Scientist: How does a binder cover a greasy patch of leucine, isoleucine and methionine while satisfying the polar loops beside it? That is the problem on this XRE family transcriptional regulator from Rhizobiaceae.

The target is: MATSKRKKADTDLGTMILRNIAATMERERERRGLNKKELAHLCEMTSPYYLRILDGSANPSLQVITRISTNLKIPLQELMMGQKSGNP

The starting minibinder is: DEEEEEDEDLEEEDEEEIRAMSRRVRRALNSLDFPKHVQRWIREFMREVRELRRMLRRNPENRREILREIKEIYYLMDKLIRMYKRMARRNRD

This is the structural model for those sequences.
Amino acid sequence: MATSKRKKADTDLGTMILRNIAATMERERERRGLNKKELAHLCEMTSPYYLRILDGSANPSLQVITRISTNLKIPLQELMMGQKSGNP
Amino acid sequence: DEEEEEDEDLEEEDEEEIRAMSRRVRRALNSLDFPKHVQRWIREFMREVRELRRMLRRNPENRREILREIKEIYYLMDKLIRMYKRMARRNRD
């Protein structure tokens, strides 16, 4: 079962940001004890669309990314660029 | 108050800062080969700034908050530009 499809070139900034969004949403889902359907519902999206975010094939607009930020209460910079340490 | 677009409470310094940030972002969009997702997001951020500037003219009482949001959006776009340049430099080597 060694398909190695996860080793895609990650030289693309857009791909890196999409991975940050997916990882952050998954971390928050696990923290809240939610399944993927429940998290997608919180973000006002379908489960299939959420799965596309997780595998990197979605192309979310800024409005979708902003809605995720608002509904999960994660700063937009953290969602797109990764975790920040400060909380002033 | 007669639809006067001139606003004495908006310091000339803030207006120039916003214009400088806008020029920097537009130059980056024209000269850098951003991936399509990033290019789309930057264009959408610019659209949001235009909406916020429109709100600024209609809601002078909320001026500070709206200016803060505009600057935060430009800060995020500037970060995207810097990240792209760093990644592009690494790819050249």

Colleague: Every structure and binding outcome here comes from a model, not a measurement. The binder's helix 2 sets W41 against target I17, L18, I65 and M80, with a hydrogen bond to the backbone of target P60. Helix 3 adds leucines and methionines alongside. Each variant is compared with the baseline, the best design so far.

Scientist: Does E44→Q in the binder's helix 2 weaken or strengthen binding?

Colleague: It weakens predicted binding. E44 lies against target S61 and L62 and hydrogen-bonds to the latter's backbone, while the glutamine variant has no reliable docked structure. A charged carboxylate may be the better partner for that backbone.

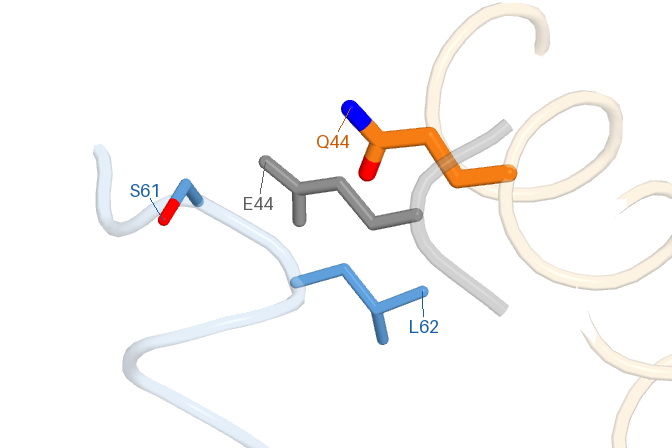
E44→Q beside target S61 and L62, with the old side chain gray, the new one orange and target residues blue. Here and below, any dashes link polar atoms that lie close in one sampled model; the discussion ignores those that don't recur across predictions.

Scientist: Would you keep or drop L76→V, in helix 3?

Colleague: Either way; predicted binding doesn't shift, so the baseline stays. The binder's leucine touches target L76, Q77 and M81. Valine reaches only target L76, suggesting that the other contacts are dispensable here.

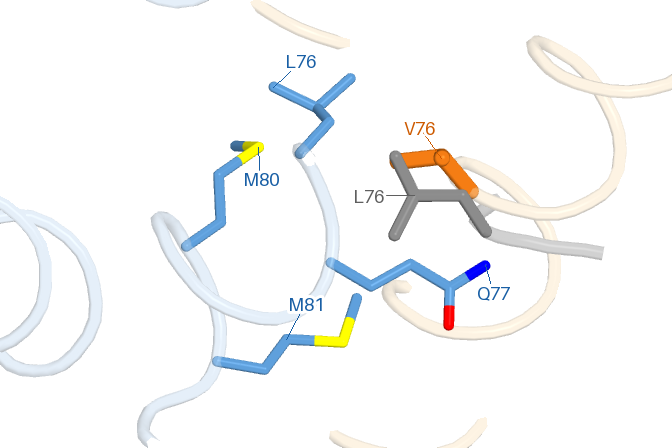
Binder L76→V with target L76, Q77, M80 and M81.

Scientist: So if I introduce P35→E in the binder's loop, does binding go down?

Colleague: No, it holds steady in the model. Both residues rest against target D12. Glutamate brings like charges together, but binder H37 gains a hydrogen bond to target N59, which may compensate.

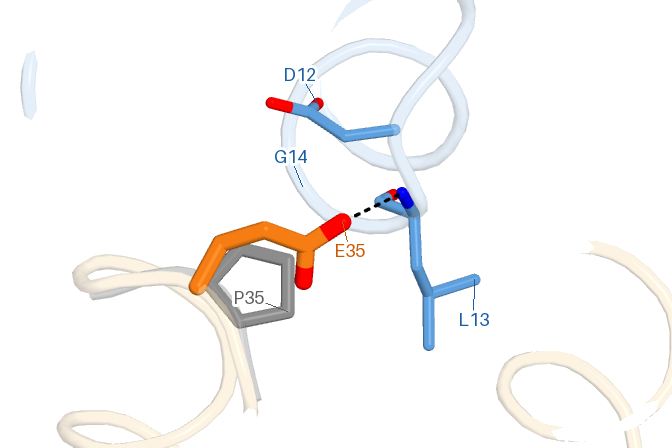
P35→E with target D12, L13 and G14.

Scientist: Where does R40→Y, in helix 2, land relative to the baseline?

Colleague: Below it in predicted binding. R40 hydrogen-bonds to target N59, including its backbone, and leans on target S61. With tyrosine, the model cannot place the binder confidently. A rigid ring probably cannot replace arginine's flexible reach and multiple donors.

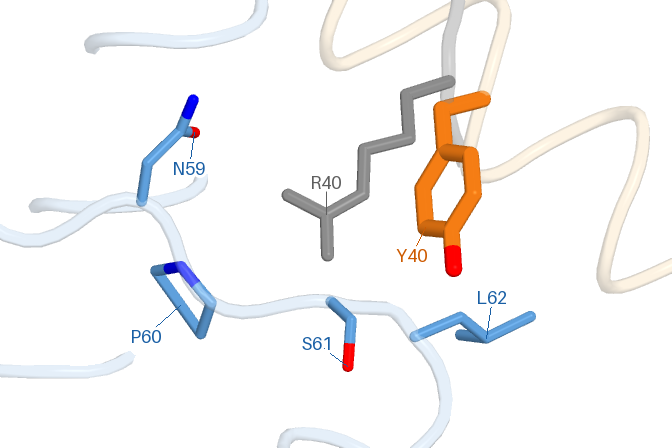
R40→Y with target N59, P60, S61 and L62.

Scientist: True or false: L76→W makes this a weaker binder.

Colleague: True, it is predicted to be weaker. Leucine's fit against target L76, Q77 and M81 gives way to an uncertain docking. Since valine is tolerated, the indole may simply be too bulky.

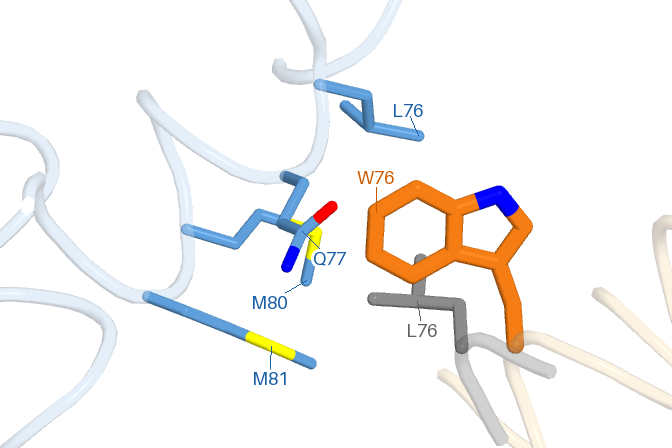
Binder L76→W with target L76, Q77, M80 and M81.

Scientist: Does Y75→F, in helix 3, weaken or strengthen binding?

Colleague: Neither; computed binding is steady. Tyrosine grazes target Q77, and phenylalanine settles against it, while binder H37 loses contact with target L18. The hydroxyl seems to contribute little.

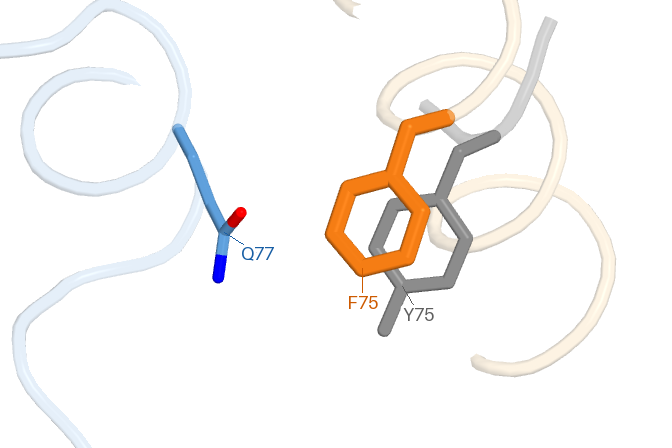
Y75→F with target Q77.

Scientist: Would you keep the P35→N variant or drop it?

Colleague: Drop it; predicted binding suffers. Proline sits against target D12, but asparagine yields no dependable bound arrangement. Lost loop rigidity cannot be the whole reason, because glutamate is tolerated.

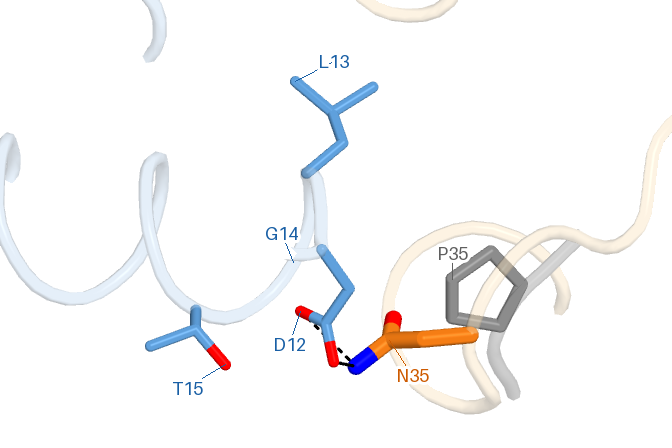
P35→N with target D12, L13, G14 and T15.

Scientist: If I introduce L80→M in helix 3, does binding go down?

Colleague: No, predicted binding rises sharply, and this becomes the baseline. Leucine touches target M81, whereas methionine reaches target I17. Binder F45 gains contact with target M80, and binder M83 with target M16, although R40 loses its bond to the target's N59 backbone and E44 leaves target S61. The flexible, unbranched chain plausibly lets the hydrophobic surfaces fit more closely.

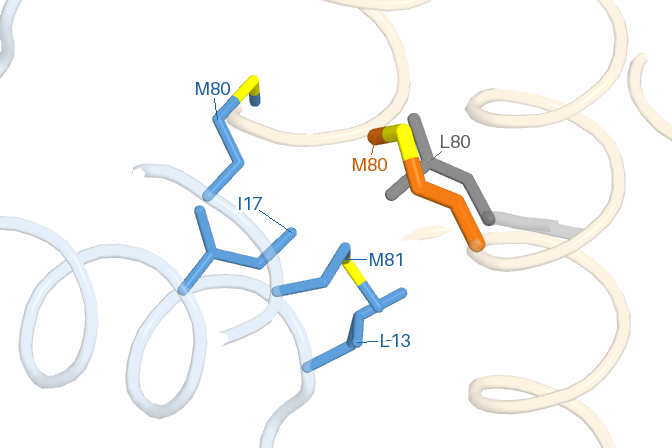
Binder L80→M with target L13, I17, M80 and M81.

Scientist: Where does R92→A land relative to that baseline?

Colleague: On par in the prediction, so it isn't carried forward. Neither residue makes lasting contact with the target from this end of helix 3. Elsewhere, R40 regains its bond to the target's N59 backbone and binder K79 meets target Q77, without evident benefit.

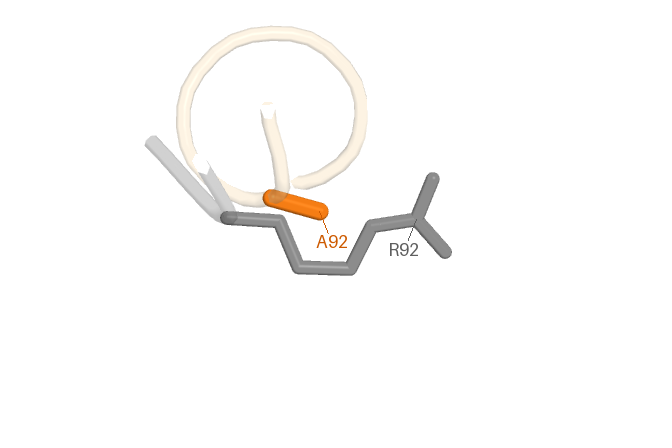
R92→A, with no target residue near enough to draw.

Scientist: True or false: M87→F, in helix 3, weakens binding.

Colleague: True, the variant is predicted to be far weaker. Phenylalanine keeps methionine's contacts with target D12 and L13 and adds target M16, while R40 recovers its backbone bond to target N59. The contacts don't explain the loss.

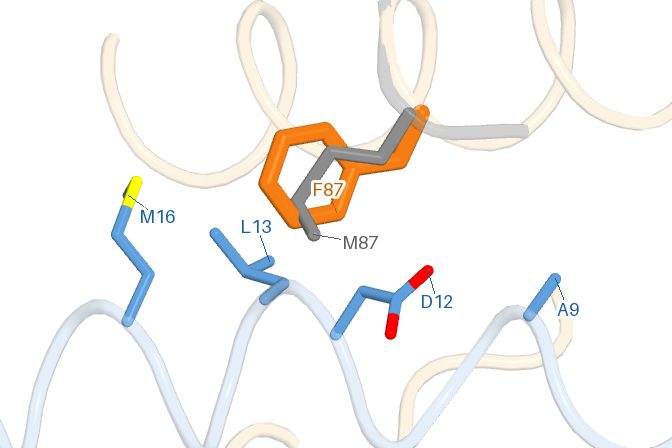
M87→F with target A9, D12, L13 and M16, the old binder overlaid on the new pose.

Scientist: Does K79→A, also in helix 3, weaken or strengthen binding?

Colleague: It strengthens modelled binding and joins the baseline. Lysine lies against target M81. Alanine only brushes that residue, and the binder's M80 now packs against it. Trimming a long, charged side chain may make room for a better hydrophobic partner.

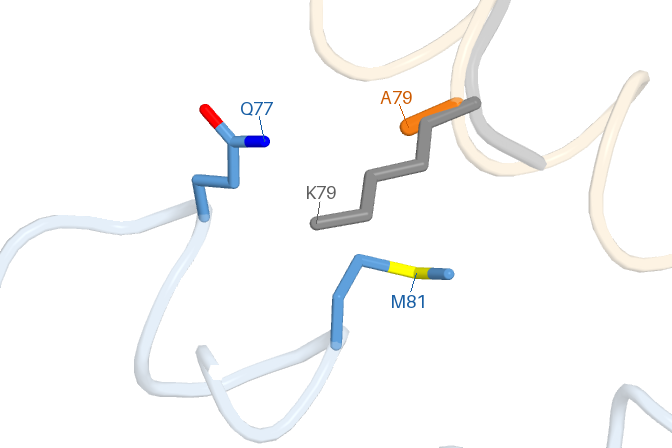
K79→A with target Q77 and M81.

Scientist: Would you keep or drop N91→Y, near the end of helix 3?

Colleague: Drop it; binding is expected to suffer. Asparagine and tyrosine both just skim target T11, so the contacts offer no explanation.

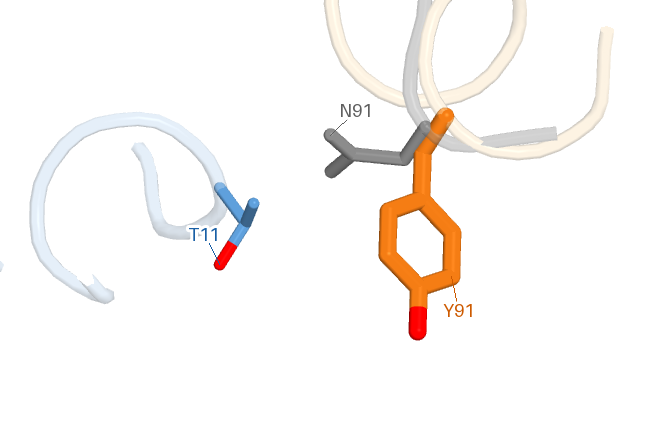
N91→Y with target T11.

Scientist: So if I put P35→V in the loop, does binding go down?

Colleague: Yes, it drops steeply in the model. Valine contacts target D10 instead of D12. Binder H37 and R40 gain contacts with target N59, and binder Y84 with target L13. That suggests a shifted fit, but doesn't show why valine and asparagine fare worse than glutamate.

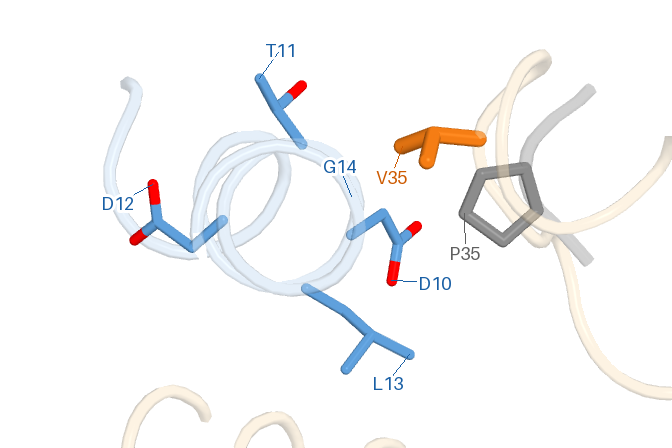
P35→V with target residues D10 through G14.

Scientist: Where does the binder's M80→Y land against the baseline?

Colleague: Far below it in predicted binding. Methionine nestles against target I17 and M81, while tyrosine leaves the binder's placement uncertain. With leucine also inferior, this space seems to suit a slender, flexible chain over a branch or a ring.

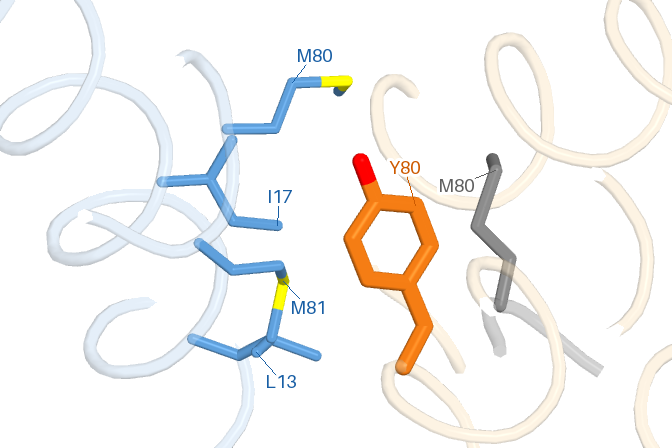
Binder M80→Y with target L13, I17, M80 and M81.

Scientist: True or false: L76→F makes the binder weaker.

Colleague: True, much weaker by prediction. No convincing complex emerges to replace leucine's packing against target L76, Q77 and M81. As with tryptophan, an aromatic ring appears too large or rigid for a place that accepts leucine or valine.

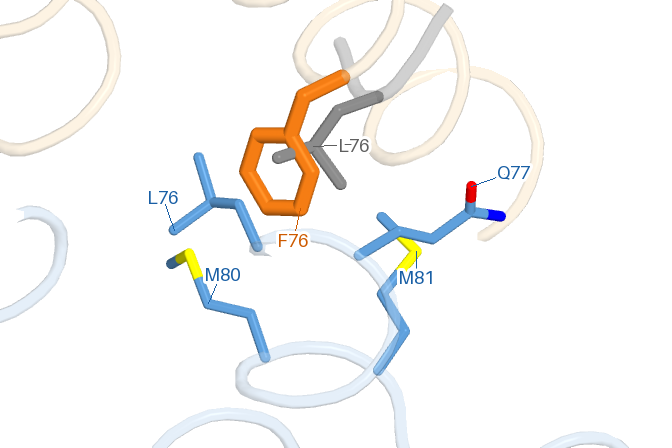
Binder L76→F with target L76, Q77, M80 and M81.

Scientist: Does E44→S weaken or strengthen binding?

Colleague: It weakens computed binding. Serine still touches target L62 but loses glutamate's hydrogen bond to its backbone, and binder R40 slips off target S61. Together with the glutamine variant, this suggests that both reach and charge matter.

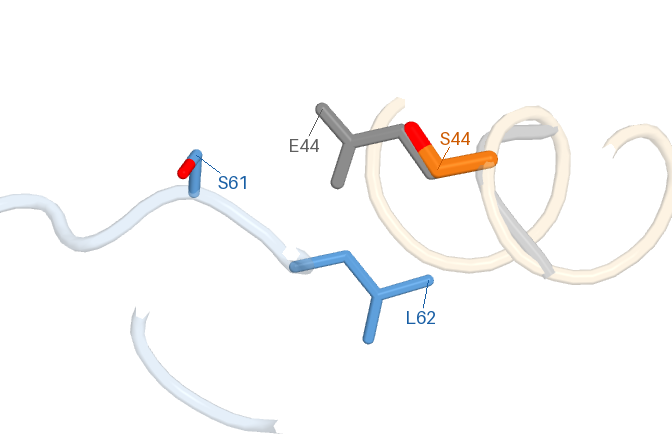
E44→S with target S61 and L62.

Scientist: Would you keep or drop H37→N, in helix 2?

Colleague: Keep it; predicted binding improves, and it enters the baseline. Histidine presses against target G14 and L18, whereas asparagine only grazes those and target N59. Binder R40 regains its bond to the N59 backbone. A smaller residue may ease the fit, though that bond also returns in variants that don't improve.

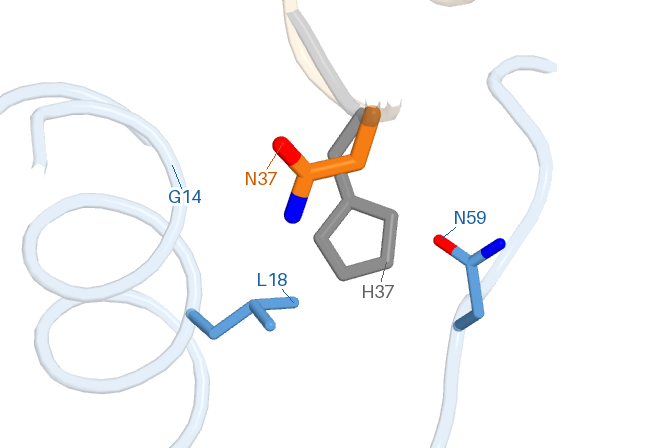
H37→N with target G14, L18 and N59.

Scientist: If I introduce F45→I in helix 2, does binding go down?

Colleague: Yes, it is predicted to drop. Phenylalanine spans target L62, L76 and M80, while isoleucine reaches only the first, and binder R40 loses target S61. New contacts from binder F34 to target L13 and binder M87 to target M16 apparently cannot replace the ring's coverage.

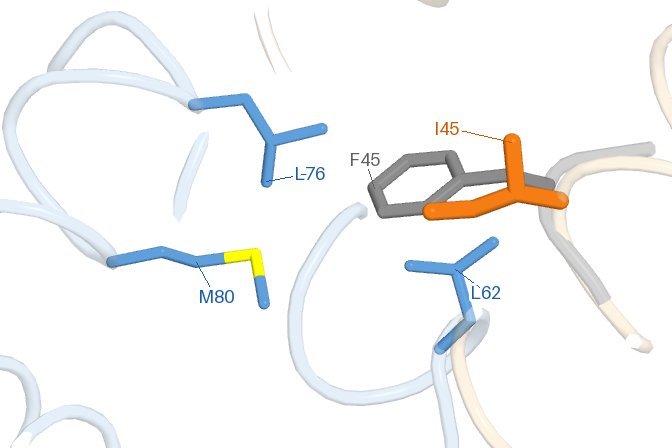
F45→I with target L62, L76 and M80.

Scientist: Where does N91→A land relative to the baseline?

Colleague: On par in the model, so asparagine stays. In this baseline it has no persistent target contact, and alanine merely brushes target A9. Binder R40 loses contact with target S61 at no apparent cost.

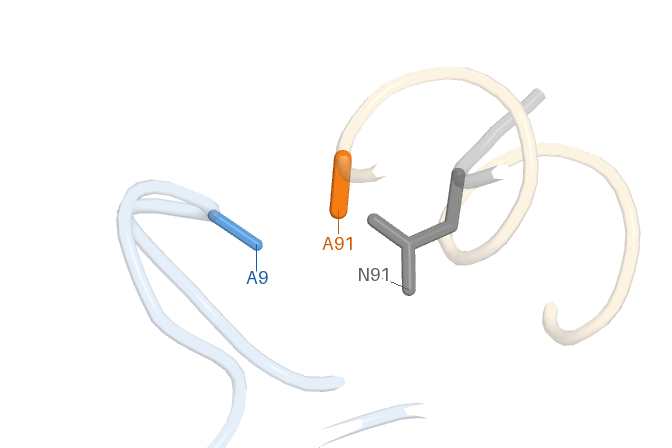
N91→A with target A9.

Scientist: Which design comes out best overall?

Colleague: The one carrying the substitutions L80→M, K79→A and H37→N. Its predicted binding is far better than the start's, and its interface is modelled with confidence.

Its sequence is: DEEEEEDEDLEEEDEEEIRAMSRRVRRALNSLDFPKNVQRWIREFMREVRELRRMLRRNPENRREILREIKEIYYLMDAMIRMYKRMARRNRD

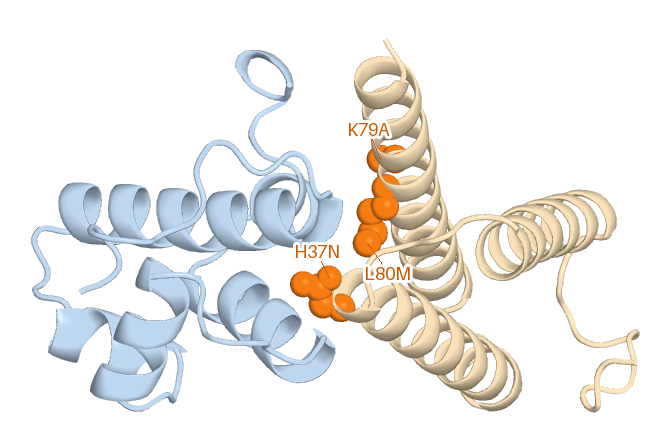
The final complex, with the target pale blue, the binder pale orange and side chains that differ from the start as orange spheres.

Scientist: So what does this target want from a binder?

Colleague: The predictions favor a closely fitted hydrophobic face. On helix 2, that means W41 across the central patch and an aromatic F45 over target L62, L76 and M80. On helix 3, it means a flexible methionine at 80 against target I17 and M81, a modest aliphatic residue at 76, and methionine rather than phenylalanine at 87. Binder V38 and M83 cover target L13, though their roles, like that of W41, rest on contacts alone.

At the polar edge, the predictions favor binder R40 and E44, hydrogen-bonding to the target backbone at N59 and L62. They prefer smaller residues at binder positions 37 and 79, namely asparagine and alanine, and accept proline or glutamate at 35. They argue against aromatic rings at binder positions 40, 76, 80, 87 and 91, asparagine or valine at 35, isoleucine at 45, and a neutral residue at 44. Extra contacts alone don't improve predicted binding; the shape of the side chain making them appears to matter more.